# Fitting an antibody to a helical surface of YqzC

The antibody Fv studied here covers a largely helical surface of YqzC, an uncharacterized protein from Bacillus subtilis. Acidic side chains, lysines and aromatic rings lie close together on this surface, with a short loop alongside.

Target sequence: AVKDNKTVTEQDVNNYLDSKKLVSVNRDEYQKLLDSKEKSLNNDSGSDTKSDKVKTYKLTIKDGMSTADVSAILEKEGIISSAQDFNDYVIDAGYHKEIRAGEFKVKSDMSFKKIVKTLTR

Starting antibody: VH: QVQLVQSGAEVKKPGASVKVSCKASGYTSANYAINWVRQAPRQGLEWMGMIVPDDGDTRYAQKFKDRVTMTRDTSTSTVYMELSSLRSEDTAVYYCARLRFSRSYGRSGNYWGQGTLVTVSS VL: DIVMTQTPLSLSVTPGQPASISCRSSESLLYSDGYNYLYWYLHKPGQPPQLLIYLASYRYSGVPDRFSGSGSGTDFTLKISRVEAEDVGVYYCMQSLDLPPTFGGGTKVEIK

Predicted structure:
């Protein structure tokens, strides 16, 4: 096969970025990072609630939910800023099969570790 | 850029303890576990446990839970694995490893120490 | 614990020829997020293990494209399209779906 005529694959892109010590992000995620940075620099958040208010949420985890499902709910409800970051944390720390079905109280000022410990009790 | 550097080889007698160090250099997050894996002669790889350096949280394989202790020193970015009541079958190369399993970070988050040979003989 | 069974135990390959290694798990490695938590390592004497494939089919950074992983559930395969001298060593599959993570027994690959 002629290498120069090959369609560029995701793995080709990953290899190039790695050789340059770079990462890729999608445009929506990049915009979220920029918006998050602007919120931390300003008191005028894009939400109805000021960032210094602690939100409490009653999370229900059903049998069969993945860590990605739980993470998405936590982000949607404003408990965490990034579902992807939380999901990655849970999987990399080995907690993903230790999260239990049930009802849990979580707060927006909790660290990822505290949230996970709450969900694995 | 991340390197895990382990302490040197050790020779121990049965019944003694050994403490192997694993120092991280370069960028790494203290929130992600350092795993310990060993390989005895003519044997496969065997997971022993892990420690999260940030808070010292540990999980041990059932086989080792009564003899292994993992600790950390966050000021030096070092974790330790101590195995007590050594037996001849504990002769092995011991590795520390920072392993990332997720879709987002599994591509480049896998770092292993160089290994530490522990020999247990009378 | 999830038991990982590899075949063959050893493989003697002419340089430039393909190689195929099988790994079977005692439980499905497919998690509810849609990924199989299966990893392939190469362990060369005197070196730490090197990750080749993560999540069953994704190449780790810097791994040549002659290495490919496939499979789902309980049956997984590592293929080397053209074995080179530097590919000699012991190949291990590993699962990270459940604690403890567990390894297969290894497949020794040699050049003849």
């Amino acid at each position: 096969a002629v290498k120069d005529n090959k369609t560029v694959t995701e793995q080709d892109v990953n290899n190039y970025l790695d050789s340059k010590k770079l990462v890729s992000v999608n445009r929506d995620e990049y915009q979220k990072l920029l918006d998050s940075k602007e919120k931390s620099l300003n008191n005028d958040s894009g939400s109805d609630t000021k960032s210094d208010k602690v939100k409490t949420y009653k999370l229900t985890i059903k049998d069969g939910m993945s860590t990605a499902d739980v993470s998405a709910i936590l982000e949607k409800e404003g408990i965490i800023s990034s579902a992807q970051d939380f999901n990655d944390y849970v999987i990399d720390a080995g907690y993903h099969k230790e999260i239990r079905a049930g009802e849990f109280k979580v707060k927006s000022d909790m660290s990822f570790k505290k949230i996970v410990k709450t969900l694995t009790r | 850029q991340v390197q895990l550097v382990q302490s040197g080889a050790e020779v121990k007698k049965p019944g003694a303890s050994v403490k192997v160090s694993c120092k991280a250099s370069g960028y790494t997050s203290a929130n992600y576990a350092i795993n310990w894996v060993r390989q005895a002669p003519r044997q496969g790889l065997e997971w022993m446990g892990m420690i999260v350096p940030d808070d010292g949280d540990t999980r041990y394989a059932q086989k080792f839970k009564d003899r292994v202790t993992m600790t950390r020193d966050t000021s030096t970015s070092t974790v330790y694995m101590e195995l007590s009541s050594l037996r001849s079958e504990d002769t092995a190369v011991y590795y520390c490893a920072r392993l990332r399993f997720s879709r987002s970070y599994g591509r480049s988050g896998n770092y292993w120490g160089q290994g530490t040979l522990v020999t247990v003989s009378s | 614990d999830i038991v990982m069974t590899q075949t063959p135990l050893s493989l003697s390959v002419t340089p430039g020829q393909p190689a195929s290694i099988s790994c079977r798990s005692s439980e499905s490695l497919l998690y509810s997020d849609g990924y199989n938590y299966l990893y392939w390592y190469l362990h060369k004497p005197g070196q730490p293990p090197q990750l080749l494939i993560y999540l069953a089919s994704y190449r780790y950074s810097g791994v040549p494209d002659r290495f490919s992983g496939s499979g789902s559930g309980t049956d997984f395969t590592l293929k080397i399209s053209r074995v080179e001298a530097e590919d000699v060593g012991v190949y291990y599959c590993m699962q990270s779906l459940d604690l403890p993570p567990t390894f297969g027994g290894g497949t020794k690959v040699e050049i003849k």

All structures and outcomes are computed rather than measured, with each effect resting on how a model rates the predicted interface. The prefixes H: and L: mark the antibody's heavy and light chains, target residues have no prefix, and numbering runs sequentially along each chain. Each mutant is built on the current lead, initially the starting antibody, and compared with it.

## H:R100V and L:S32G

Problem: What happens when valine replaces a CDR-H3 arginine and glycine replaces a CDR-L1 serine?

Solution: Predicted binding is about the same, so the starting antibody stays. The salt bridge from H:R100 to D92 disappears, as does the packing of L:S32 against S66. New contacts elsewhere, including H:M50 against A93, may compensate.

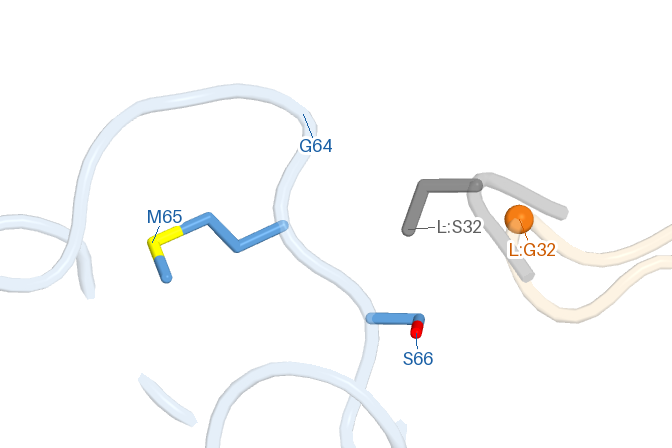
L:S32G beside G64, M65 and S66, with the old side chain gray, the new one orange and target residues blue. These views use one predicted model apiece and draw its polar contacts as dashes; the text goes by what most predictions agree on, which may be fewer bonds.

## H:N31K and H:D54S

Problem: How does the antibody fare with a positive charge added to CDR-H1 and a negative one removed from CDR-H2?

Solution: It is predicted to bind more tightly and becomes the current lead. H:K31 only grazes D85 and Y89, while H:S54 gives up the aspartate's salt bridge to K113. The antibody shifts, bringing H:M50 against A93, H:D57 against K113 and H:F101 against D92. That packing may explain the gain better than either new side chain's contacts.

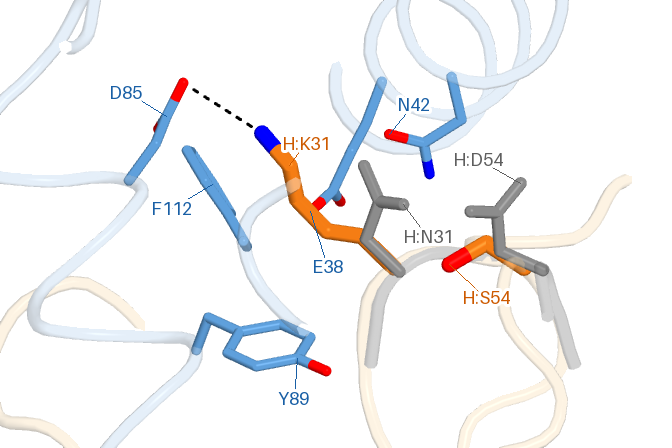
H:N31K and H:D54S with D85, Y89 and F112, the old binder laid onto the new pose.

## H:V52I and H:R100V

Problem: What if a larger hydrophobic residue in CDR-H2 accompanies valine in CDR-H3?

Solution: The mutant is predicted to bind slightly more tightly, and both substitutions carry forward. Isoleucine, one carbon larger, reaches Y89, whereas H:V52 has no lasting contact. This packing plausibly offsets the loss of H:R100's salt bridge to D92, though neither substitution is tested alone.

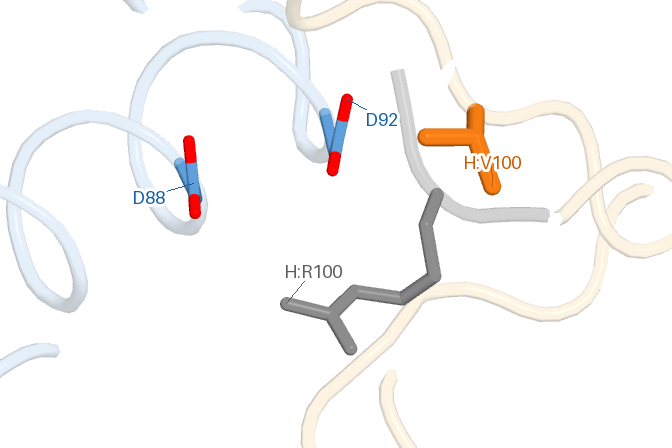
H:R100V beside D88 and D92.

## L:E27G and L:Y31N

Problem: How does binding respond to two smaller residues in CDR-L1?

Solution: This mutant is predicted to bind far more weakly and is discarded. L:Y31 lies against S66, H96 and K97 and hydrogen-bonds to the backbones of T67 and H96, while the shorter asparagine merely brushes H96. Losing the tyrosine is the likelier cause, since neither L:E27 nor L:G27 holds a contact, although glycine could also loosen the loop.

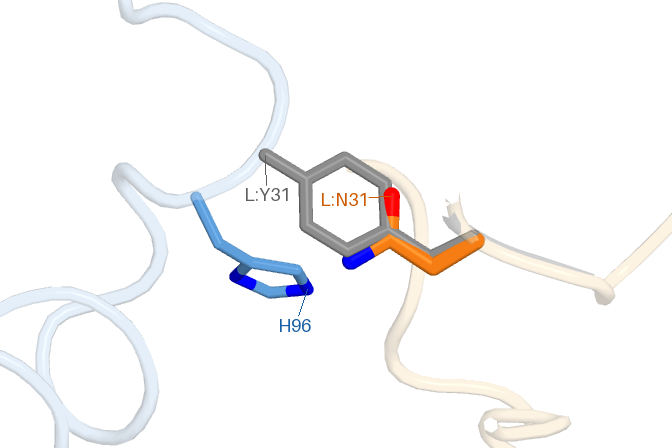
L:Y31N near H96, with the old binder superposed on the new pose.

## H:R59N and L:D98Q

Problem: What follows when neutral amides replace charged residues in CDR-H2 and CDR-L3?

Solution: Much weaker binding is predicted, and the current lead stands. H:R59 hydrogen-bonds to the backbones of A93 and G94, rests against Y95 and pairs with E98. Asparagine offers only a hydrogen bond to Y95. Both L:D98 and L:Q98 scarcely reach K97, so suspicion falls mainly on the missing arginine.

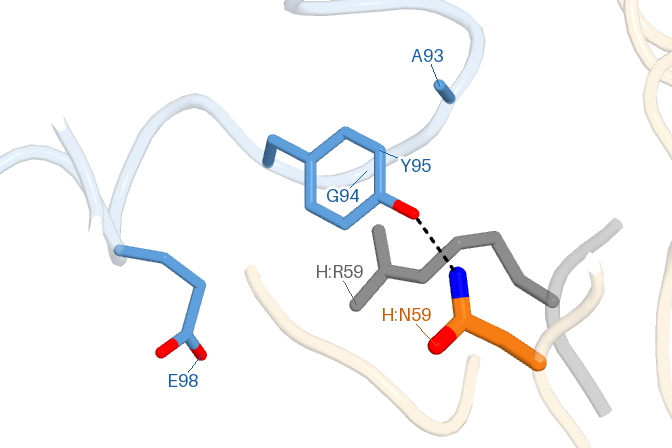
H:R59N with A93, G94, Y95 and E98.

## H:G106A and L:S96A

Problem: What does placing an alanine in both CDR-H3 and CDR-L3 do?

Solution: Predicted binding hardly changes, and the pair is not kept. Neither H:G106 nor H:A106 engages the target steadily. L:S96 bonds to H96 through its own backbone, so alanine preserves that bond.

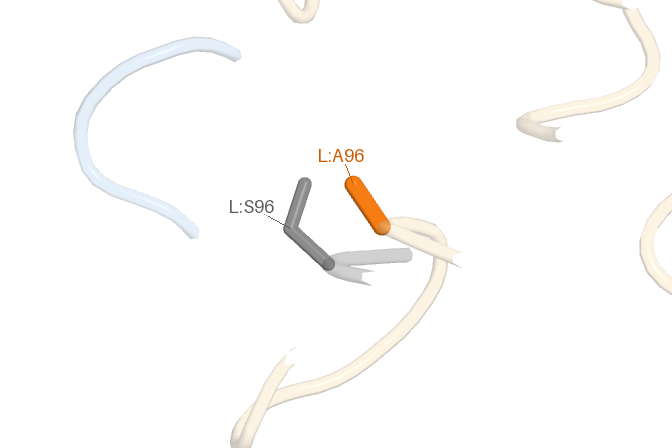
L:S96A, with no target residue near enough to draw.

## H:Y27Q and H:Y111E

Problem: What if tyrosines in CDR-H1 and CDR-H3 become glutamine and glutamate?

Solution: The mutant is predicted to bind about as tightly, leaving the current lead in place. H:Y27 skims K32 and D35, and its replacement skims D18. Neither H:Y111 nor H:E111 has a stable target partner, so these rings apparently contribute little.

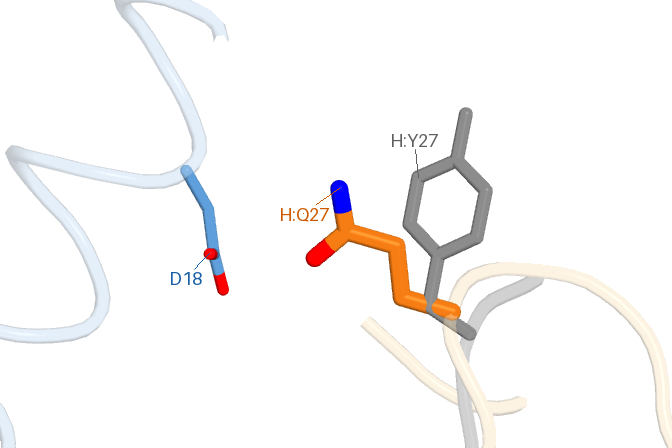
H:Y27Q near D18, with the old binder overlaid on the new pose.

## H:Y32A and L:L97Y

Problem: What comes of removing a ring from CDR-H1 and adding one to CDR-L3?

Solution: Modelled affinity stays level, and neither substitution is retained. H:Y32 has only a glancing contact with D92 to lose. L:Y97 repeats what leucine does, bonding to H96 through its backbone and leaning on K97, so the extra bulk seems to add little.

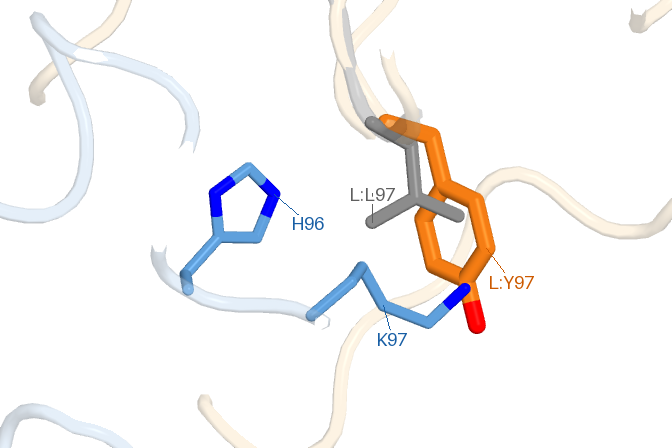
L:L97Y beside H96 and K97, with the old binder fitted to the new pose.

## H:D55Y and H:V100R

Problem: How does a CDR-H2 tyrosine fare alongside the return of the CDR-H3 arginine?

Solution: Binding is predicted to be similar, so the current lead remains. H:R100 forms salt bridges with D88 and D92. H:Y55 trades the aspartate's hydrogen bond to Y89 and contact with K113 for a bond to D48 and packing against D48, Y89 and F112. Meanwhile H:D57 loses its bonds to Y95 and K117, so gains and losses may cancel.

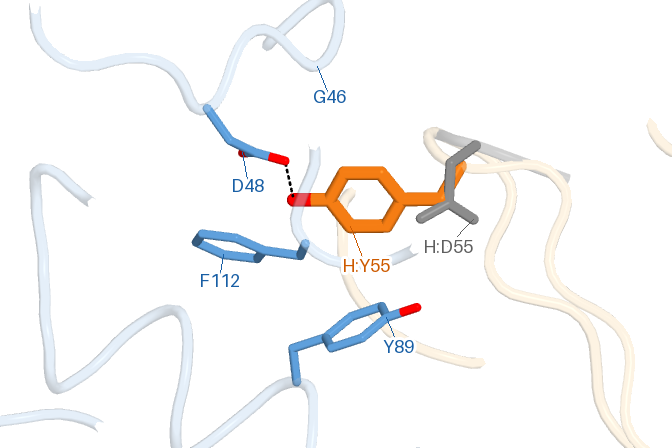
H:D55Y with D48, Y89 and F112, the old binder laid onto the new pose.

## H:A30T and H:A33N

Problem: What happens when two CDR-H1 alanines become polar?

Solution: The antibody is predicted to bind more tightly, making this the current lead. Where H:A33 hardly reaches D92, the asparagine amide hydrogen-bonds to that residue's backbone. The bond is a plausible source of the gain, though H:T30, which like alanine has no steady contact, could act indirectly.

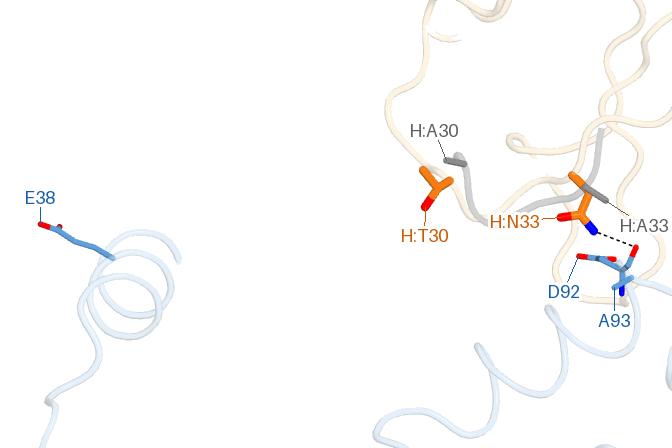
H:A33N and H:A30T with E38, D92 and A93.

## L:S96A and L:D98E

Problem: What does CDR-L3 make of an alanine paired with a longer acidic side chain?

Solution: Slightly tighter binding is predicted, and both substitutions join the current lead. L:D98 sits near the like charge of the target's E98, whereas the longer glutamate lies against K97, possibly easing repulsion. L:A96 keeps the backbone bond to H96, and H:F101 gains packing against I91. The separate contributions remain uncertain.

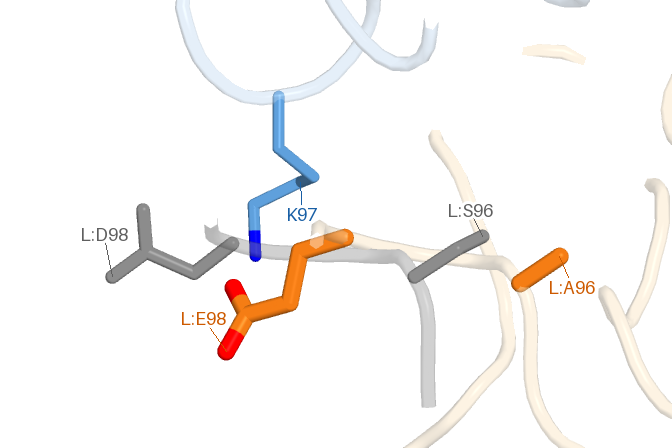
L:S96A and L:D98E with K97.

## H:P53N and H:R107K

Problem: What if a CDR-H2 proline becomes asparagine and a CDR-H3 arginine becomes lysine?

Solution: Predicted affinity is essentially unchanged, and the mutant is set aside. Neither original residue holds the target, H:N53 only brushes D18, and H:K107 finds no steady partner. H:F101 loses its backbone bond to D92, perhaps balanced by new H:Y27 contacts with E10 and N14.

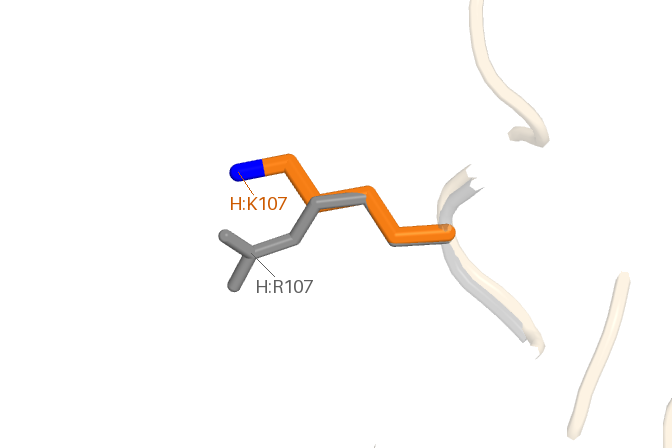
H:R107K, with the old binder overlaid on the new pose and no target residue close enough to show.

## L:D33S and L:R59K

Problem: How do serine in CDR-L1 and lysine in CDR-L2 affect binding?

Solution: Predicted to bind more weakly, this mutant is dropped. L:D33 lightly touches S66 and I91, serine grazes only S66, and neither L:R59 nor L:K59 has a lasting contact. These small differences do not explain the decline, although the shifted pose also breaks the salt bridge between H:D57 and K117.

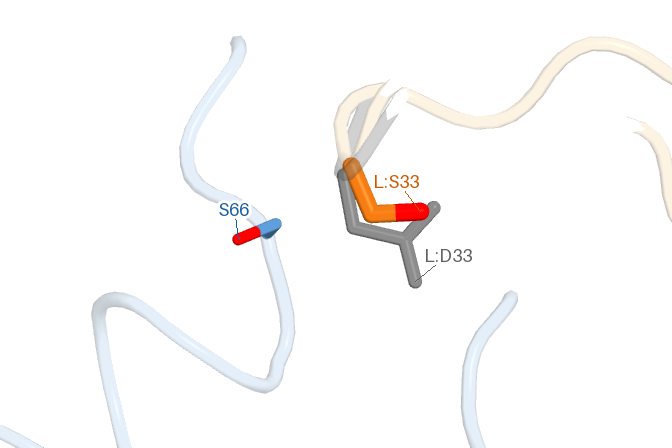
L:D33S near S66, with the old binder superposed on the new pose.

## H:R59I and L:A96T

Problem: What is the effect of branched side chains at these CDR-H2 and CDR-L3 positions?

Solution: The mutant is predicted to bind far more weakly and is not kept. Isoleucine still meets Y95 but cannot reproduce arginine's bonds to A93, G94 and E98. Neighbouring H:I52 and H:D55 also lose their hold on Y89. Since L:T96 retains the backbone bond to H96, arginine's reach and polar tip again seem the likelier loss.

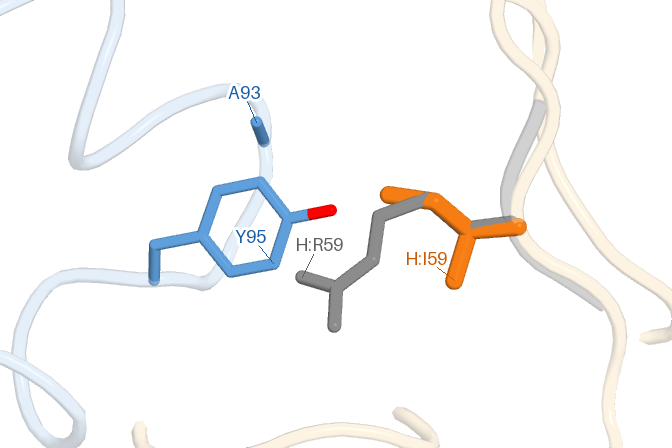
H:R59I beside A93 and Y95, with the old binder fitted to the new pose.

## L:Y31T and L:S32T

Problem: What happens with two adjacent threonines in CDR-L1?

Solution: Weaker binding is predicted, so the current lead stays. L:T31 keeps none of tyrosine's contacts with S66, T67, H96 and K97. L:T32 retains S66 and adds packing against G64 and a hydrogen bond to the M65 backbone, apparently too little to replace the tyrosine.

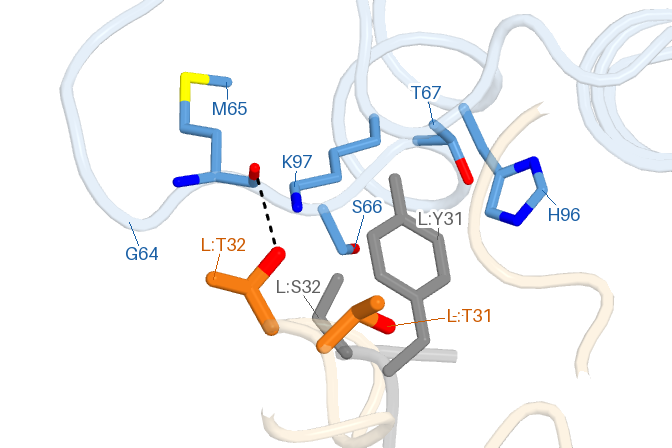
L:Y31T and L:S32T with G64 through T67, H96 and K97.

## H:R103Q and H:S104R

Problem: What if arginine moves one place along CDR-H3, leaving glutamine behind?

Solution: Computed binding is about equal, and the current lead is retained. H:Q103 meets Q31, where arginine has no steady partner. H:R104 exchanges serine's hydrogen bonds to Q84 and D88 for salt bridges with E38, D85 and D88. Losses elsewhere, including H:R59's bond to G94 and H:F101's contact with I91, may offset them.

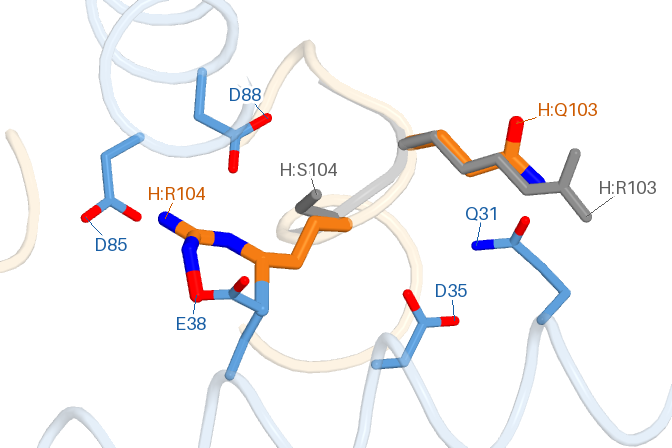
H:S104R and H:R103Q with Q31, E38, D85 and D88, the old binder laid onto the new pose.

## The resulting antibody

The best design carries H:A30T, H:N31K, H:A33N, H:V52I, H:D54S, H:R100V, L:S96A and L:D98E. It is predicted to bind far more tightly than the starting antibody, and its interface is modelled with confidence.

Final antibody: VH: QVQLVQSGAEVKKPGASVKVSCKASGYTSTKYNINWVRQAPRQGLEWMGMIIPSDGDTRYAQKFKDRVTMTRDTSTSTVYMELSSLRSEDTAVYYCARLVFSRSYGRSGNYWGQGTLVTVSS VL: DIVMTQTPLSLSVTPGQPASISCRSSESLLYSDGYNYLYWYLHKPGQPPQLLIYLASYRYSGVPDRFSGSGSGTDFTLKISRVEAEDVGVYYCMQALELPPTFGGGTKVEIK

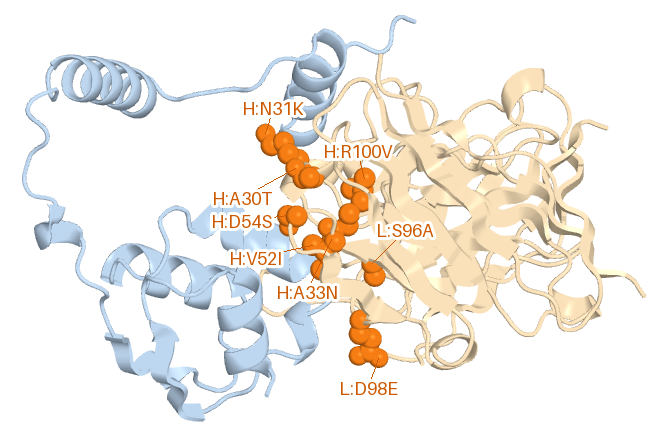
The whole final complex, with the target pale blue, the binder pale orange and side chains that differ from the start as orange spheres.

## What YqzC wants from a binder

The predictions favor a binder centred on the stretch from D88 to E98. The clearest preferences are for H:R59, whose long, charged side chain spans A93, G94, Y95 and E98, and L:Y31, whose ring and hydroxyl connect the region around S66 with H96 and K97. Every mutant replacing either is predicted to bind more weakly, although each also carries a second substitution.

Around D92, the favored design uses hydrogen bonds from the H:N33 amide, the H:F101 backbone and the small, polar H:S102, while a salt bridge from H:R100 appears optional. Hydrophobic H:M50, H:I52 and H:F101 cover A93, Y89 and I91. Acidic H:D55, H:D57 and L:E98 meet the lysines K113, K117 and K97. L:A96 and L:L97 bond to H96 through their backbones, which leaves some freedom in their side chains.

The predictions argue against shortening H:R59 or L:Y31 and, more tentatively, against placing a short acid beside the target's E98. They give no reward for extra salt bridges or peripheral contacts that come at the expense of this central network.